The starting design was a 68-residue minibinder that laid two helices and an acidic connecting loop against its target, an ABC-type transport auxiliary lipoprotein component domain-containing protein from Gammaproteobacteria.

Target sequence: MTKLRLATFSSLATLLLWASVGVAAEDIIVDFTYERNVNIGTVVPTLKLPFFQDERGMNDPNLITADYRAQNPLAEIMRDAFIMGFSKGGVEFVESGEDMQIVGTLISSELESMDRSGVPSLRLTIRTRIELKSGGRTIWENTLFGRGTVAEEEGIAAAVNASLERTVRELLRDDYFLIEVQ

Starting design: QDSDSEEEREILARFRALIRLMMQQREEDEADEDGDDDDDEDEGNDAEFYRRIRRMMNQMLKKYRARQ

The two are predicted to dock like this:
């Protein structure tokens, strides 16, 4: 009786140690293309786009979530999404010579599994704070909710792409942002 | 004098460009028939579209008056 209980506790302690070992994140490739085709060049001026910050509190900036790791930092992937989206709309960012700039900060990234009308689905929500700065002052600010929902069979990279496109689209259709850049 | 008229003309041109952009975005949204947009906002509604236009016009006028 006592020896069996000691063996049982030893097996339980071993299982607890294994349970405390984190599962390594799955490596994925994010290859984003902006799909919308709206000319923004008559409204949106040339701006600067400094490197984005990452305030998600993750110890690896390449993590999308705890379970998935991208080939580059998510803040860099998001910044590249803005570059692609603005370029598709006819606006290129510059490194100098302009006063106004867009500063991005990743706030959170959350993945959930759900059933959408009988289809198993993945929903990735990336929250990104966007600041429009002029003369060193923030003149406009908003937190964009980039929610991308795809069928689970399409995979997490598709959810990331949907989230990125939604984030860029939400900025480019924001009435107050469009007025502030005038 | 002529500087006031030129500024007024410029603001009108910017407002027209904003409206044109909003119309293009609306057309692209209507052409997009994928079903993965699970937001429950009613942004395709004509009444909401005209409310957005009114808001933009009021904000542009605020910026114009602030420059005077």
């Amino acid at each position: 009786m006592t020896k069996l209980r000691l063996a049982t506790f030893s097996s339980l302690a071993t299982l607890l140690l294994w349970a405390s070992v984190g599962v390594a994140a799955e490596d994925i490739i994010v290859d984003f293309t902006y799909e919308r085709n709206v000319n923004i060049g008559t409204v949106v001026p040339t701006l600067k786009l400094p490197f984005f910050q990452d305030e998600r509190g993750m110890n690896d900036p390449n993590l999308i979530t705890a379970d998935y790791r991208a080939q580059n930092p998510l803040a860099e992937i998001m910044r590249d999404a803005f570059i692609m989206g603005f370029s598709k709309g006819g606006v290129e960012f510059v490194e100098s010579g302009e006063d106004m700039q867009i500063v991005g900060t990743l706030i959170s990234s959350e993945l959930e599994s759900m059933d959408r009308s009988g289809v198993p689905s993945l929903r990735l929500t990336i929250r990104t704070r966007i600041e429009l700065k002029s003369g060193g002052r923030t003149i406009w600010e908003n937190t964009l909710f980039g929610r991308g929902t795809v069928a689970e069979e399409e995979g997490i990279a598709a959810a990331v792409n949907a989230s990125l496109e939604r984030t860029v689209r939400e900025l480019l259709r924001d009435d107050y942002f469009l007025i502030e850049v005038q | 004098q002529d500087s006031d008229s030129e500024e007024e003309r410029e603001i009108l041109a910017r407002f027209r460009a904003l409206i044109r952009l909003m119309m293009q975005q609306r057309e692209e949204d209507e052409a997009d028939e994928d079903g993965d947009d699970d937001d429950d906002e009613d942004e395709g509604n004509d009444a909401e579209f005209y409310r957005r236009i009114r808001r933009m016009m009021n904000q542009m006028l605020k910026k114009y008056r602030a420059r005077q």

In the first helix, Leu18 and Leu21 rested on a hydrophobic patch around target Val43 and Leu178. Acidic side chains in that helix and the loop paired with target arginines, while the second helix lay along target Asp175, Tyr176 and Ile179. All structures and outcomes described here were computed, and none rests on a binding measurement.

## Trial 1: Leu21 and Arg52

With phenylalanine in place of Leu21 and glutamate in place of Arg52, the modelled interface deteriorated, and no reliable pose emerged. Leu21 had nestled against target Ile40, Val43 and Leu178, where a ring may fit poorly. Arg52 had paired with target Asp175, which glutamate would probably repel. The starting design remained the running best.

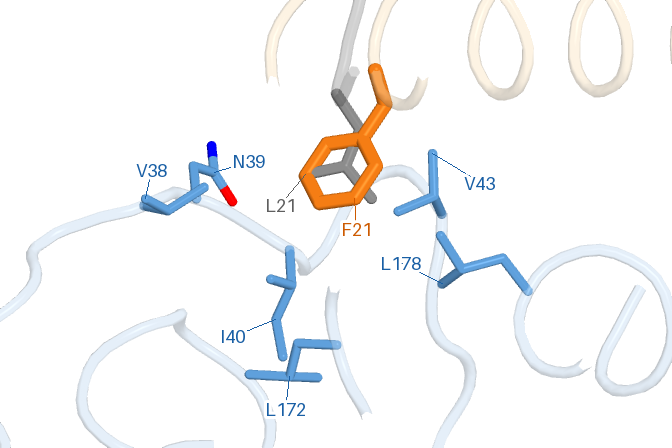
Phenylalanine in place of Leu21 near target Ile40, Val43 and Leu178, with the old side chain gray, the new orange and target residues blue. These views use one predicted model apiece and draw its polar contacts as dashes; the text follows the consensus of the predictions, so the two can differ.

## Trial 2: Leu18 and Gln59

Methionine in place of Leu18 and isoleucine in place of Gln59 left the modelled interface about level, and neither was retained. The flexible methionine kept leucine's contacts with target Val43 and Leu178 and also reached Gln182. Isoleucine, like glutamine, lay against target Tyr176 and Ile179.

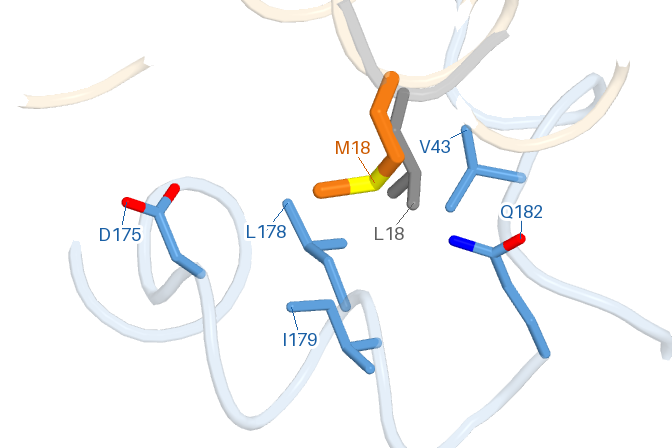
Methionine in place of Leu18, beside target Val43, Leu178 and Gln182.

## Trial 3: Leu21 and Met56

Phenylalanine in place of Leu21, now with glutamate in place of Met56, was expected to reduce affinity sharply and was discarded. The binder could not be placed with confidence. Met56 had touched target Asp175 and Ile179, unpromising neighbours for a negative charge, although the ring at position 21 could also have been responsible.

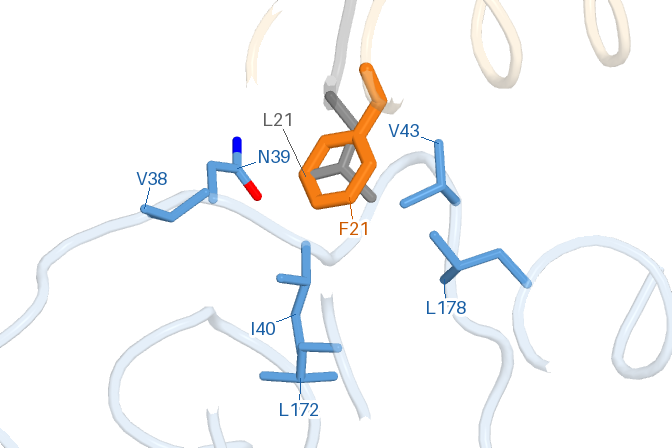
Phenylalanine in place of Leu21, among target Ile40, Val43 and Leu178.

## Trial 4: Asp39 and Arg67

Predicted affinity hardly moved with leucine in place of Asp39 and lysine in place of Arg67, so the running best stood. Leucine leaned on target Arg166, which aspartate had only grazed, while lysine lost a faint contact with target Gln182. Both binder positions appeared peripheral.

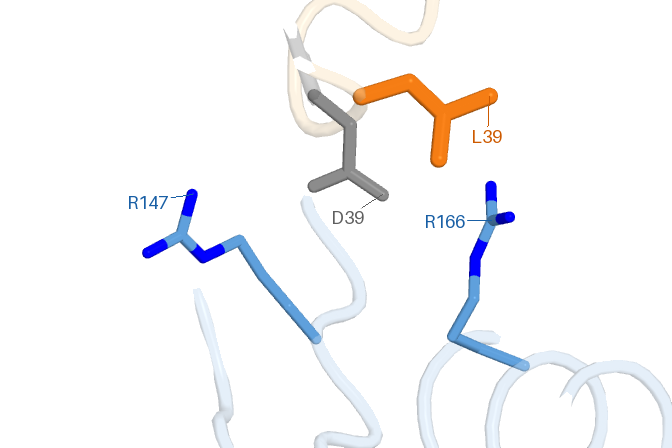
Leucine in place of Asp39, near target Arg147 and Arg166.

## Trial 5: Asp32 and Gln59

The modelled interface improved with asparagine in place of Asp32 and isoleucine in place of Gln59, giving a new running best. Asparagine surrendered the salt bridge to target Arg36, but binder Asp34 took it up. Isoleucine offered target Tyr176 and Ile179 a nonpolar surface, and binder Arg14 and Gln24 gained hydrogen bonds. Since Ile59 had brought no net gain in trial 2, it could not be credited alone.

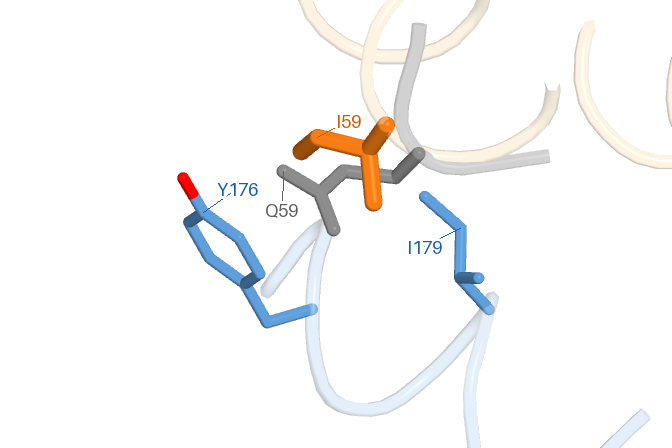
Isoleucine in place of Gln59, beside target Tyr176 and Ile179.

## Trial 6: Asp36 and Asp40

Glutamate in place of Asp36 and asparagine in place of Asp40 made little difference to the modelled interface and were not adopted. Binder position 36 lost its salt bridges to target Arg166 and Arg169, while position 40 had no stable partner before or after. Those exposed ion pairs may have contributed little.

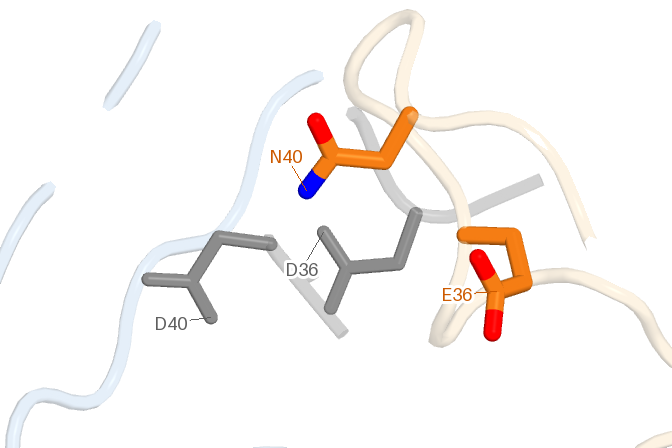
Glutamate in place of Asp36 and asparagine in place of Asp40, with the old binder laid onto the new pose and no target residue close enough to draw.

## Trial 7: Leu18 and Met60

Under tyrosine in place of Leu18 and serine in place of Met60, the modelled interface deteriorated severely, leaving no trustworthy pose, and the pair was dropped. Tyrosine may have been too bulky and rigid for the site by target Val43 and Leu178, which had accepted methionine. Small, polar serine would probably have uncovered target Ile179.

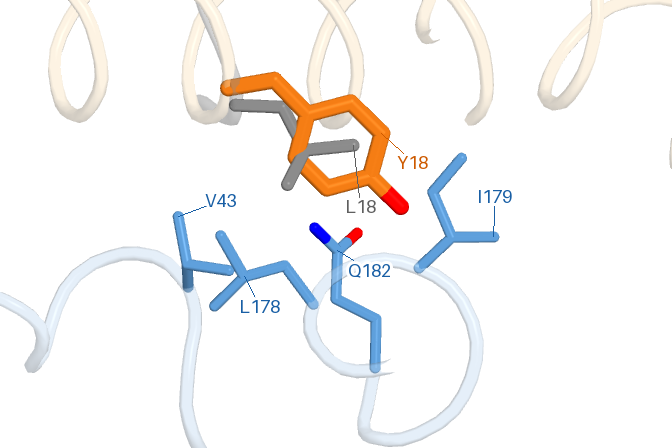
Tyrosine in place of Leu18, near target Val43, Leu178, Ile179 and Gln182.

## Trial 8: Gln24 and Met56

Alanine in place of Gln24 and valine in place of Met56 were expected to enhance affinity, and both entered the running best. Alanine still touched target Val38 but gave up a hydrogen bond to the backbone of target Asn39. Valine preserved the contacts with target Asp175 and Ile179. Binder Glu28 gained a salt bridge to target Arg36, perhaps because the smaller side chains let the helices settle differently.

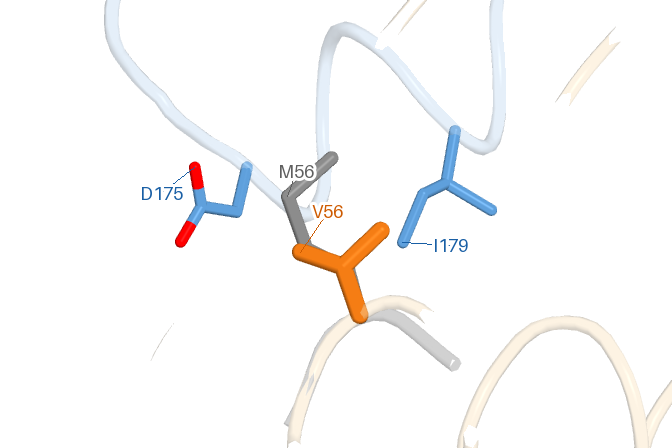
Valine in place of Met56, beside target Asp175 and Ile179.

## Trial 9: Arg14 and Arg55

Alanine in place of Arg14 and isoleucine in place of Arg55 were expected to reduce affinity and went no further. Position 14 lost its backbone hydrogen bond and most of its contact with target Gln182. Isoleucine merely brushed target Tyr176 and could not replace arginine's salt bridge to target Asp175. Either loss could have accounted for the decline.

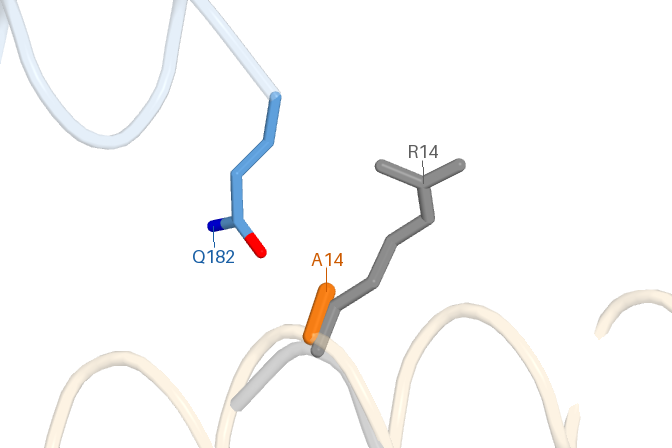
Alanine in place of Arg14, near target Gln182.

## Trial 10: Gln25 and Arg52

When leucine stood in place of Gln25 and glutamine in place of Arg52, the modelled interface deteriorated, so the running best was unchanged. Leucine reached target Val38 but could not hydrogen-bond to the backbone of target Leu172. Glutamine lost arginine's bonds to target Asp175 and the Arg173 backbone. New polar contacts elsewhere apparently failed to compensate.

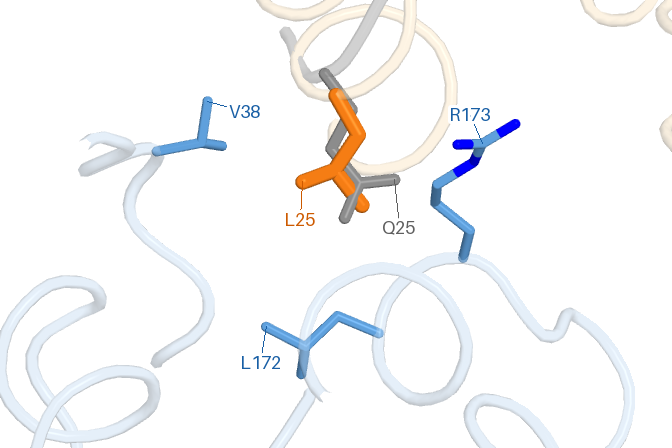
Leucine in place of Gln25, among target Val38, Leu172 and Arg173.

## Trial 11: Asp38 and Val56

Alanine in place of Asp38, with methionine back in place of Val56, lowered the predicted affinity and was set aside. The aspartate had paired with target Arg123 and hydrogen-bonded to both the side chain and backbone of target Thr149, which a methyl group cannot do. Methionine kept valine's partners, making the loop mutation the likelier cause, though neither was tested alone.

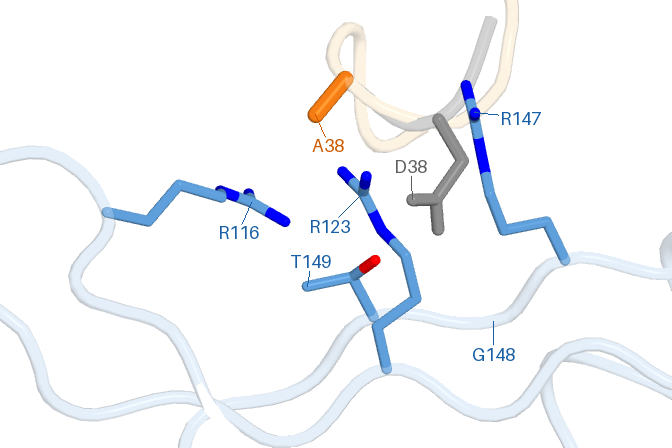
Alanine in place of Asp38, near target Arg116, Arg123 and Thr149.

## Trial 12: Arg52 and Met60

Tyrosine in place of Arg52 and valine in place of Met60 made the modelled interface deteriorate greatly, and neither was kept. With no dependable pose, the cause could only be inferred: tyrosine lacked the charge to pair with target Asp175, and valine may have fallen short of target Ile179.

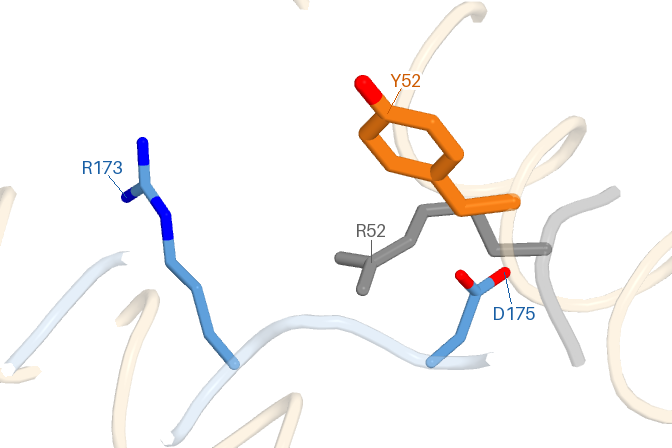
Tyrosine in place of Arg52, near target Arg173 and Asp175.

## Trial 13: Asp38 and Arg55

Tryptophan in place of Asp38 and tyrosine in place of Arg55 were expected to reduce affinity substantially and were rejected. Tryptophan lay against target Arg116 and Thr149 without aspartate's polar bonds. Tyrosine exchanged the salt bridge to target Asp175 for packing and a hydrogen bond with target Tyr176. Aromatic surface seemed a poor substitute for matched charges.

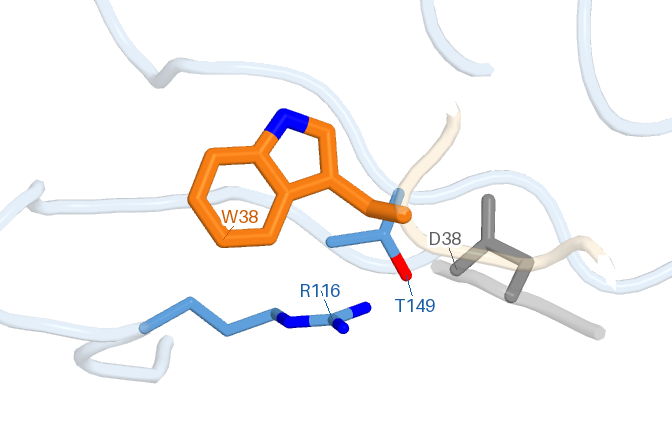
Tryptophan in place of Asp38 near target Arg116 and Thr149, with the old binder laid onto the new pose.

## Trial 14: Arg14 and Arg26

With lysine in place of Arg14 and histidine in place of Arg26, the modelled interface improved, and this became the running best. Lysine maintained the contacts with target Gln182, while position 26 still had no lasting partner. Binder Glu48 gained a salt bridge to target Arg173, but Val56 and Met60 slipped off target Ile179. The contacts did not clearly explain the gain.

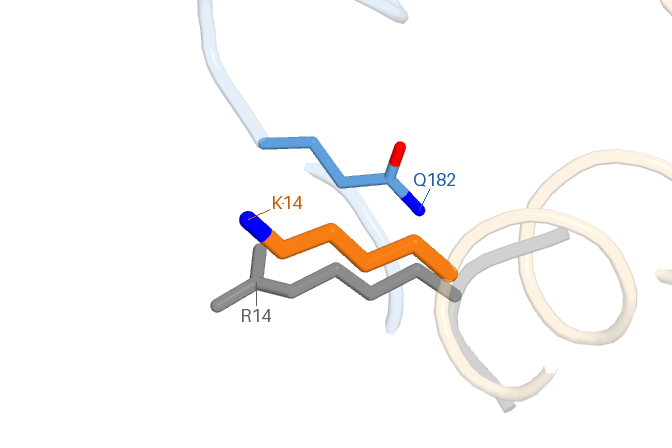
Lysine in place of Arg14, beside target Gln182.

## Trial 15: Asp40 and Arg52

Asparagine in place of Asp40 and isoleucine in place of Arg52 brought a steep fall in predicted affinity, with no credible pose, and were not carried forward. Isoleucine could reproduce none of arginine's polar bonds to target Arg173 and Asp175. Asn40 had been tolerated in trial 6, but Asp40 had since paired with target Arg147, so both mutations may have mattered.

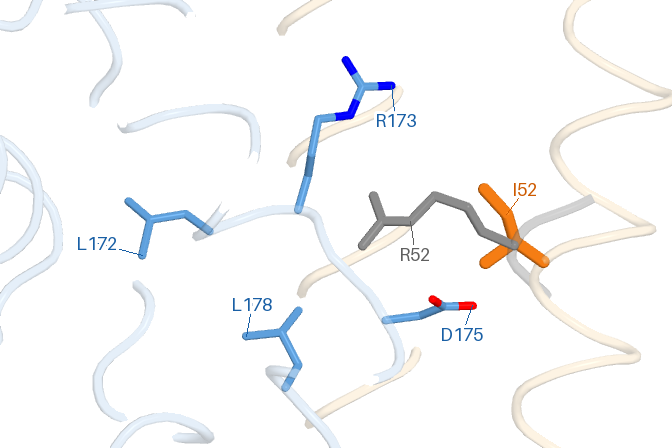
Isoleucine in place of Arg52, near target Arg173 and Asp175.

## What the target favored

The best design overall came from trial 14 and carried Lys14, Ala24, His26, Asn32, Val56 and Ile59. Its interface was confidently modelled and was expected to enhance affinity greatly over the start.

Final design: QDSDSEEEREILAKFRALIRLMMAQHEEDEANEDGDDDDDEDEGNDAEFYRRIRRVMNIMLKKYRARQ

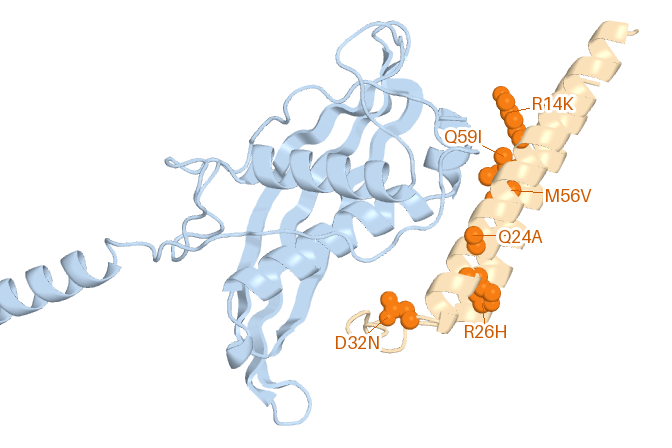
The final complex, with the target pale blue, the binder pale orange and side chains that differ from the start as orange spheres.

Although mutations always came in pairs, the predictions favored a consistent pattern. Binder positions 18 and 21 suited aliphatic side chains against target Val43 and Leu178, with compact residues at 24 and 56, isoleucine at 59 and a long basic residue at 14. The main polar anchors appeared to be Gln25 on the backbone of target Leu172, Asp38 at target Arg123 and Thr149, and Arg52 and Arg55 at target Asp175, supported by Glu28 and Asp29 facing target Arg36. The predictions disfavored designs with aromatic rings at 18 or 21, an acid at 56, a shortened side chain at 60, or loss of the charge at 38, 52 or 55.